The target was a bacterial acyl carrier protein, from a family of small proteins that ferry acyl chains between enzymes. Its site was a largely helical surface, with a hydrophobic patch bordered by acidic side chains.

Target sequence: MKGTEREVIRDFIITKIAKNSEHREIADHDDIIEKGMIDSLGIMHLIGYLETTFEMKIGDDEILPENFTSVEAITSFVTQSR

Starting antibody Fv: VH: QVQLQESGPGLVKPSETLSLTCTVSGGSIIGLVLLWGWIRQPPGKGLEWIGSIDYTGDTEYNPSLKSRVTISVDTSKNQFSLKMNSMTAADTAVYYCARLKIEPANRGSPGFATFFEYWGQGTLVTVSS VL: QSALTQPPSVSGAPGQRVAISCTGSSAIIGEDTPVHWYQQLPRTAPKLLIYGTNKKDSGVPDRFSGSQSGTSASLVITGLQPEDEADYFCQSRNENLEVQVFGTGTKVTVL

In silico complex, binder last:
């Protein structure tokens, strides 16, 4: 199940969020915040998508860099929080 | 409980630089949808936003003050700071630090709401010879 | 320049309804730019009251409500209480200028 969630998350970031116009490839551990691929507005859109797609609630105290810096971090957060 | 506490001198001479620090306790300054702001209120008057900073150091400033304001953040100390150059009597005010929160304006909307969630107690800064 | 205008004062007897308006340009008040409200009791810091047009902060009494229509927002206090005597400020963000804007403030007096 984690692999399926990972690919859904990766695809959403690539297609709907990413600001980088070069390549549409993101490695699992790429720091998407430091690379400027996602900003605060993008984070809010991602949170809305995750809550809807995975039927979860994300608390304000969980919106931390360690949970959202990469595809791997986001996938682990979603899997752990369900 | 997140709490904010302003610290710095209460008296500043004309033309000198104001330096204030806000210490955040009961929570981390690090947060993806949090901003840390400075606001001032002259005695008996309204509120004026000075500027805001996020944990990465990205800033926004009130255009009317931008030329003389610098806001900085130190995540290792859980603090953020205000420097304001060239102080005059018109800058006498209570200075507040605050945590701002960012939320979507509406679901599916491209815009977002930013509001001042928690405020410090404020510190009076008087500019006088 | 961006401005949010409020009446300087409003008053009411205990138990009555008072409303505070907050008006601005379409760049500051609109569907994508909700208005927030703060209560400032005498000699204290402002405190968040209403955010996102109509959402109450934790612990805010039910007698407070917010609404927004066109380029105007309103804070309504029903069943006015003596402890509601305070200054009230609206606030919004001008997205184009990337600035935070506070309203001029309204003093609520309980008669």
């Amino acid at each position: 199940m984690k692999g399926t969630e990972r690919e859904v998350i990766r695809d959403f970031i690539i297609t709907k969020i990413a600001k980088n116009s070069e390549h549409r490839e993101i490695a699992d551990h790429d720091d998407i915040i430091e690379k400027g691929m996602i900003d605060s507005l993008g984070i809010m859109h991602l949170i809305g998508y995750l809550e809807t797609t995975f039927e979860m609630k994300i608390g304000d105290d969980e919106i931390l860099p360690e949970n959202f810096t990469s595809v791997e971090a986001i996938t682990s957060f979603v899997t752990q929080s369900r | 409980q997140v709490q904010l506490q302003e610290s710095g001198p209460g008296l500043v001479k004309p033309s000198e630089t104001l330096s204030l620090t806000c210490t955040v306790s009961g929570g981390s300054i690090i947060g993806l949808v949090l901003l840390w702001g400075w606001i001032r209120q002259p005695p008996g008057k309204g509120l004026e936003w000075i500027g805001s900073i996020d944990y990465t150091g990205d800033t926004e400033y009130n255009p009317s003050l931008k030329s003389r304001v610098t806001i900085s953040v130190d995540t290792s100390k859980n603090q953020f700071s205000l420097k304001m150059n060239s102080m005059t009597a018109a800058d006498t005010a209570v200075y507040y630090c605050a945590r701002l929160k960012i939320e979507p304006a509406n679901r599916g909307s491209p815009g977002f709401a930013t509001f001042f969630e928690y405020w410090g107690q404020g510190t009076l800064v008087t500019v006088s010879s | 320049q961006s401005a949010l205008t409020q009446p300087p004062s409003v008053s009411g007897a205990p138990g009555q309804r008072v409303a505070i308006s907050c008006t601005g340009s379409s760049a500051i008040i609109g569907e994508d730019t909700p208005v927030h409200w703060y209560q400032q009791l005498p000699r204290t810091a402002p405190k968040l009251l209403i955010y996102g047009t109509n959402k109450k902060d934790s612990g805010v009494p039910d007698r407070f409500s917010g609404s927004q229509s066109g380029t105007s927002a309103s804070l309504v206090i029903t069943g006015l209480q003596p402890e509601d005597e305070a200054d009230y400020f609206c606030q919004s963000r001008n997205e184009n200028l990337e600035v935070q804007v506070f309203g001029t403030g309204t003093k609520v007096t309980v008669l």

Nothing was tested at the bench, so all structures and effects on binding are model predictions. HC and LC denote the antibody's heavy and light chains, numbered sequentially rather than by an antibody scheme.

In the starting model, HC CDR-H1 covered the patch around target I43, I63 and P65, with CDR-H2 alongside. CDR-H3 reached target S40, L41, M44 and D60.

## Design 1: HC L32F

HC L32F, in CDR-H1, made the antibody less likely to bind than the start, by the model. Leucine had nestled among target I33, I43, I63, L64, P65 and F68, while its backbone hydrogen-bonded to target S40 and I63. With phenylalanine, the complex could not be placed reliably. The rigid ring probably fitted this pocket poorly despite being hydrophobic.

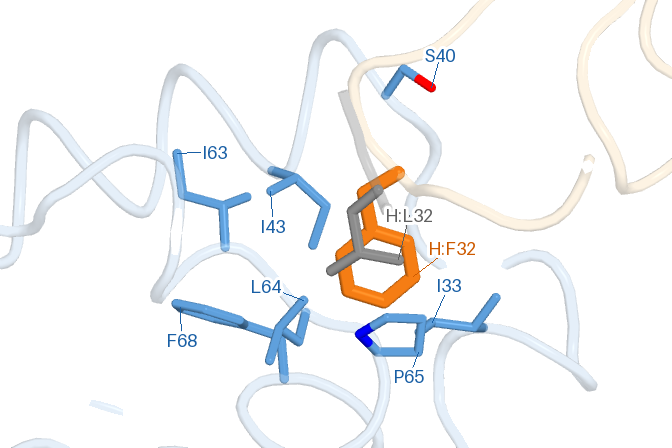
HC L32F is shown among target I33, I43, I63 and F68, with the old side chain gray, the new one orange and target residues blue. The close-ups each come from a single predicted structure, whose polar contacts are dashed; the text goes by what most predictions agree on, which may be fewer bonds.

## Design 2: HC Y55F, I102V, S109E

The model rated HC Y55F, I102V and S109E together less likely to bind than the start. HC Y55 in CDR-H2 had rested on target P65, while in CDR-H3, HC I102 met target S40 and HC S109 grazed target H45. No dependable binding geometry emerged, so the lost hydroxyl, shorter side chain and added charge could not be judged separately.

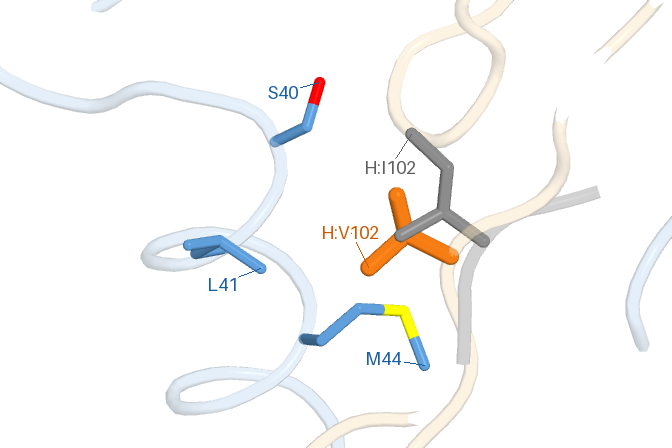
HC I102V is shown beside target S40, L41 and M44.

## Design 3: HC L100E

With HC L100E in CDR-H3, predicted binding became more likely, and this design became the running best. Neither leucine nor glutamate touched the target consistently, so the contacts did not explain the gain.

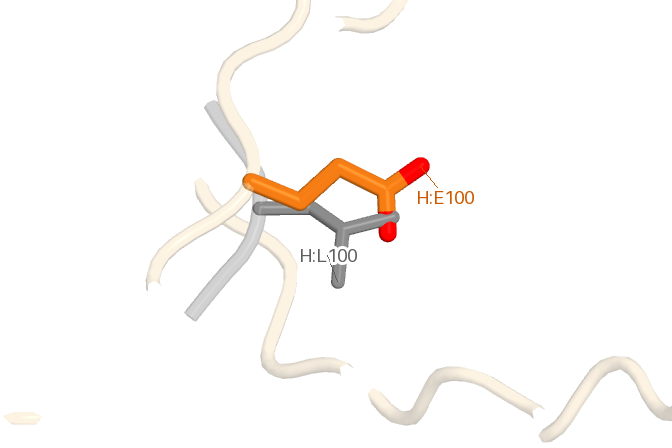
HC L100E is shown with no target residue near enough to draw.

## Design 4: HC I102L

HC I102L left the modelled likelihood of binding about the same and was not kept. Both isomers lay against target S40, suggesting that the side chain's branching mattered little here.

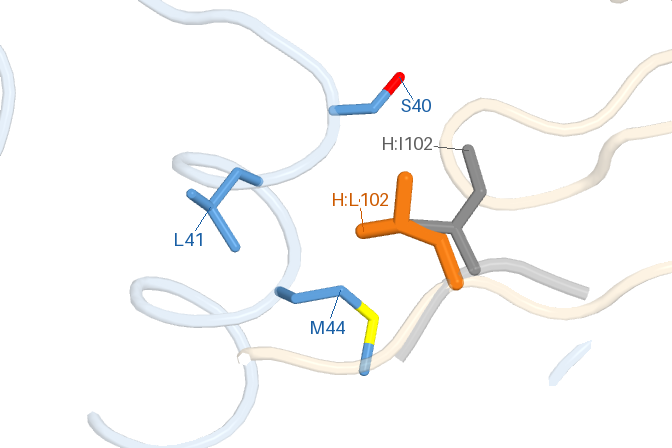
HC I102L appears with target S40, L41 and M44.

## Design 5: HC I30T, L32T, Y55R

Combining HC I30T, L32T and Y55R gave a design far less likely to bind than the running best, by the model. HC I30 and Y55 had both leaned on target P65, next to the pocket holding HC L32. The new arrangement was too uncertain to interpret. Small polar threonines and a charged arginine plausibly suited this greasy surface badly, though no single replacement could be blamed.

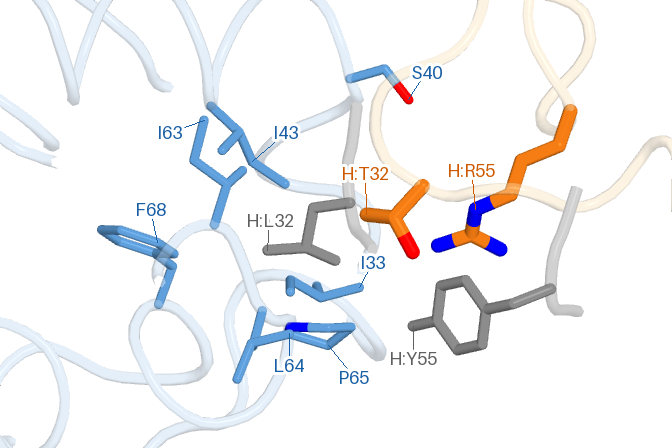
HC L32T and Y55R are shown with target I43, I63, P65 and F68.

## Design 6: HC P104L

HC P104L, in CDR-H3, lowered the predicted likelihood of binding. Proline had contacted target M44, and leucine kept that contact while also reaching target H45. Touching more of the target was not enough, perhaps because proline's ring had helped hold the loop in shape.

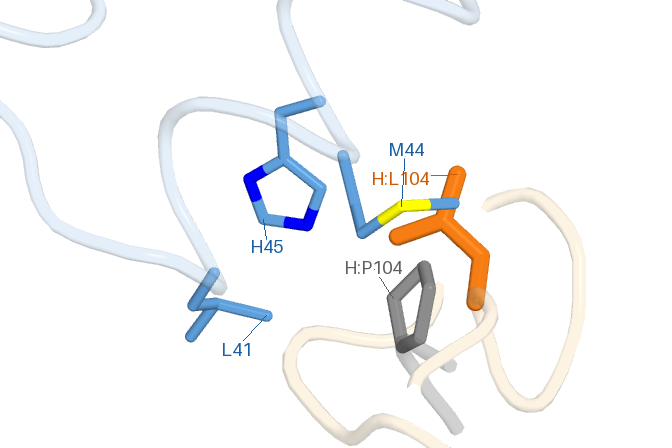
HC P104L is drawn near target L41, M44 and H45.

## Design 7: HC I30R, V33I

By the model, the CDR-H1 pair HC I30R and V33I made binding more likely, and both joined the running best. Arginine preserved the packing against target P65 and added a salt bridge to target E66. Its long aliphatic stem and charged tip suit such a boundary between nonpolar and acidic surface.

HC I33 met target I43, M44 and I63 as valine had, possibly filling the space better. Either replacement, or both, could have supplied the gain.

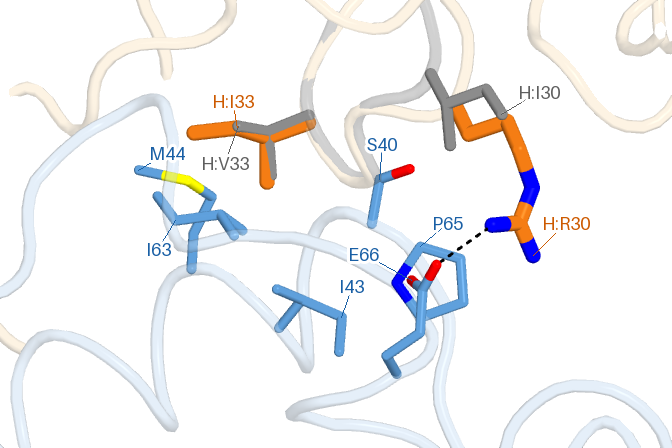
HC V33I and I30R are shown with target I43, M44, I63, P65 and E66.

## Design 8: HC Y55N, R107N, P110V

The design with HC Y55N, R107N and P110V was predicted less likely to bind than the running best. HC N55 only skimmed target P65, where the aromatic ring had packed. In CDR-H3, removing HC R107 ended both a salt bridge to target E51 and a like-charge approach to target K57. HC position 110 stayed marginal to target L41. Lost packing on target P65 was one plausible cost.

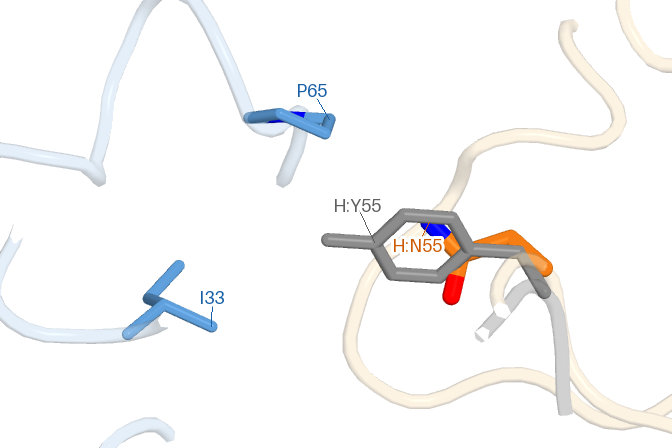
HC Y55N is shown beside target I33 and P65.

## Design 9: HC R30E, E103D, R107Y

HC R30E, E103D and R107Y made binding less likely in the model. HC E30 still lay against target P65 but lost the salt bridge to target E66. HC Y107 gave up arginine's contacts, and HC position 103 still only brushed target M44. The charge reversal beside an acidic residue was a reasonable suspect, although it was not tested alone.

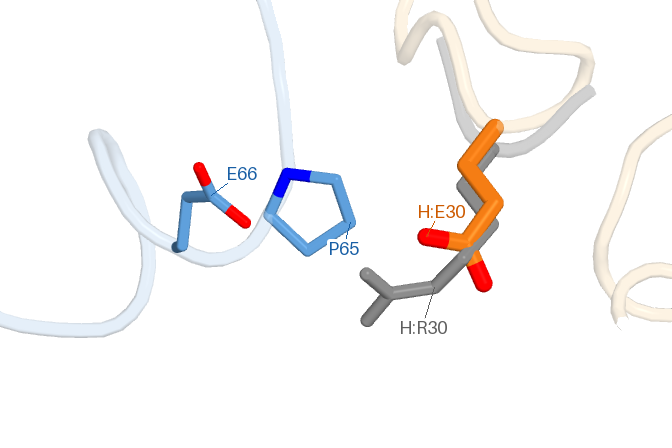
HC R30E appears next to target P65 and E66.

## Design 10: HC I102L, R107H, F112L

With HC I102L, R107H and F112L, the model found binding about as likely as before, so the running best stood. HC I102 had by then been contacting target S40 and M44, and leucine kept only the latter. HC L112 covered target L41 as phenylalanine had. HC H107 lost the bridge to target E51, which suggested that it was dispensable or offset by repulsion from target K57.

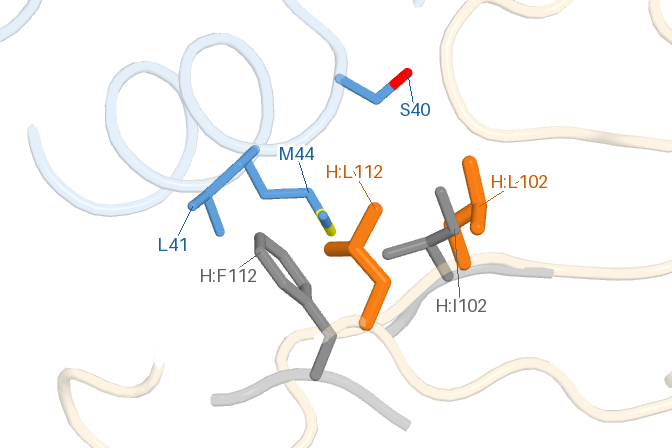
HC F112L and I102L are drawn with target S40, L41 and M44.

## Design 11: HC G31P, L32Q, Y55W

After HC G31P, L32Q and Y55W, the antibody was far less likely to bind, by the model. HC G31 had lightly touched target I63 and L64, HC L32 had filled the pocket, and HC Y55 had met target P65. No trustworthy pose remained. Glutamine's amide may have been costly to bury, proline may have distorted the loop, or tryptophan may have been too bulky.

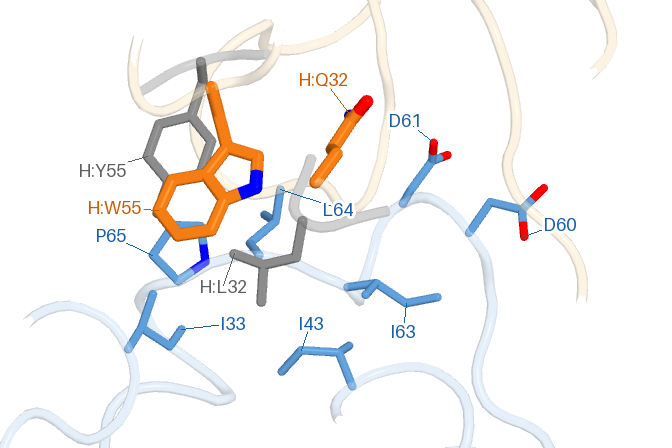
HC L32Q and Y55W are overlaid on the earlier design's pose, near target I33, I43, I63 and P65.

## Design 12: HC T56K, I102L, G108D

HC T56K, I102L and G108D raised the predicted likelihood of binding and were carried forward. HC positions 56 (CDR-H2) and 108 (CDR-H3) had no lasting target contact before or after, while HC L102 kept target M44 and let go of target S40. Since HC I102L alone had been neutral earlier, the other replacements may have helped indirectly, but the contacts did not show how.

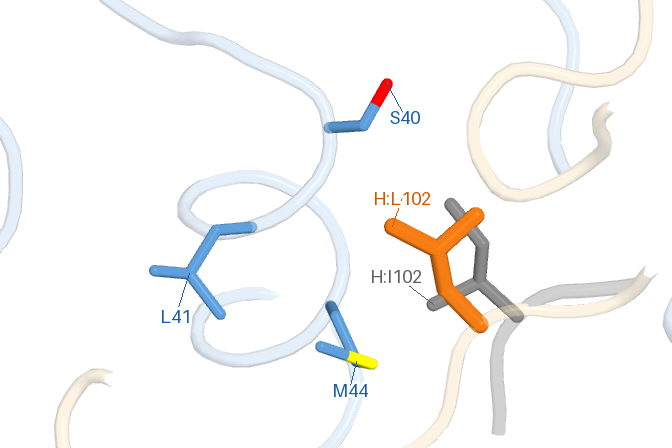
HC I102L is shown near target S40, L41 and M44.

## Design 13: HC L102Y, P110Y, F112M

The model judged HC L102Y, P110Y and F112M roughly as likely to bind as the running best, and they were not retained. HC Y102 reached target S40 as well as M44. However, HC Y110 lost proline's faint contact with target L41, and HC M112 only grazed that residue. A salt bridge from HC R99 to target D60 also disappeared, so gains and losses may have cancelled.

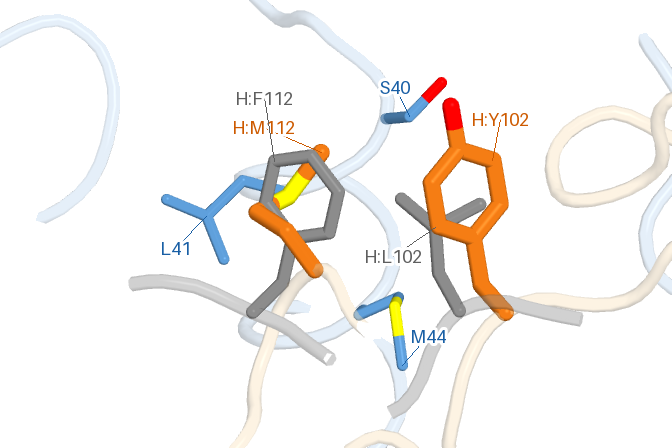
HC L102Y and F112M appear beside target S40, L41 and M44.

## Design 14: HC R99H

HC R99H, at the base of CDR-H3, was less likely to bind, by the model. Histidine, shorter and mostly uncharged, did not maintain arginine's salt bridge to target D60. The backbone hydrogen bond from HC L32 to target S40 went too, hinting that the effect spread beyond the charge pair.

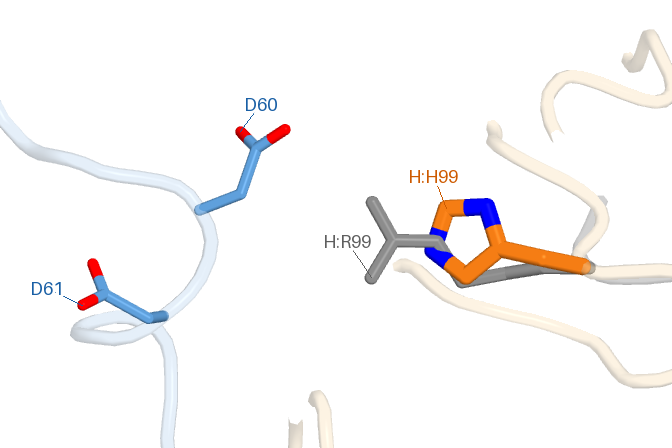
HC R99H is shown with target D60 and D61.

## Design 15: HC L35R, D54N, E103L

Binding was predicted to be more likely with HC L35R, D54N and E103L, making this the running best. HC positions 35 (CDR-H1) and 54 (CDR-H2) made no persistent target contact in either form, and HC position 103 remained at the fringe of target M44. The contacts offered no explanation. Each replacement did shift the charge in the positive direction, which might suit an acid-rimmed site.

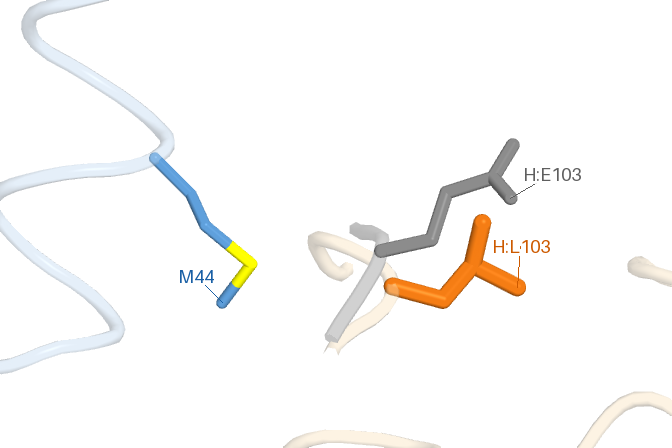
HC E103L is drawn beside target M44.

## Design 16: HC G27D, S28Y, R99Y

HC G27D, S28Y and R99Y left the antibody less likely to bind in the model. In CDR-H1, HC D27 gained packing on target L64, and HC Y28 traded serine's light touch there for target D60 and D61. Meanwhile, HC Y99 offered target D60 a hydrogen bond in place of the salt bridge. HC R30 also lost its packing on target P65, as did HC L102 on target S40. The new contacts apparently failed to compensate.

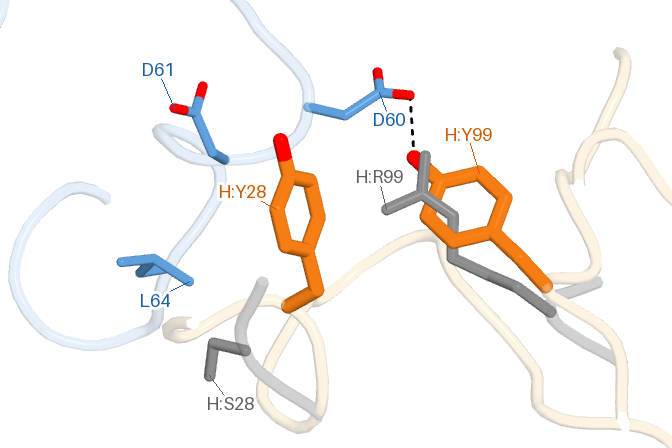
HC S28Y and R99Y are shown with target D60, D61 and L64.

## Design 17: HC G111F

HC G111F, in CDR-H3, made predicted binding neither appreciably more nor less likely and was not kept. Like glycine, phenylalanine only brushed target L41, so the ring seemed to find little to grip. HC L102 lost its contact with target S40 without evident cost.

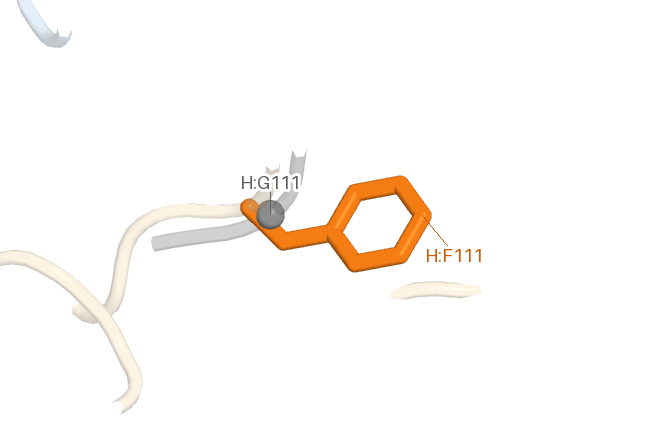
HC G111F is shown with no target residue within drawing range.

## The overall best and what the predictions favored

Design 15 was the overall best, with a confidently modelled interface, and was far more likely to bind than the start, by the model. It carried HC I30R, V33I, L35R, D54N, T56K, L100E, I102L, E103L and G108D, with the LC unchanged.

Final sequence: VH: QVQLQESGPGLVKPSETLSLTCTVSGGSIRGLILRWGWIRQPPGKGLEWIGSINYKGDTEYNPSLKSRVTISVDTSKNQFSLKMNSMTAADTAVYYCAREKLLPANRDSPGFATFFEYWGQGTLVTVSS VL: QSALTQPPSVSGAPGQRVAISCTGSSAIIGEDTPVHWYQQLPRTAPKLLIYGTNKKDSGVPDRFSGSQSGTSASLVITGLQPEDEADYFCQSRNENLEVQVFGTGTKVTVL

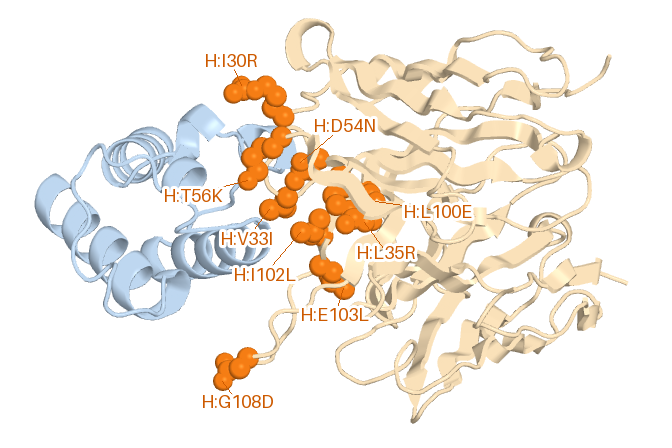
The whole final complex is shown with the target pale blue, the binder pale orange and side chains that differ from the start as orange spheres.

The predictions favored an aliphatic core, with HC L32 in the hydrophobic pocket and HC I33 against target I43, M44 and I63. Around it, they favored HC Y55 on target P65 and HC P104 on target M44, while HC position 102 accepted isoleucine or leucine. At the rim, they favored long basic side chains, with HC R30 at target E66 and HC R99 at target D60. HC K101 also paired with target D60 but was never varied. Several gains came without new contacts, so nearby noncontacting positions also deserved attention.

The predictions argued against phenylalanine at HC 32, leucine at HC 104 and histidine at HC 99. On the less direct evidence of combined replacements, they also argued against polar side chains at HC 32, an acid at HC 30 and giving up tyrosine at HC 55.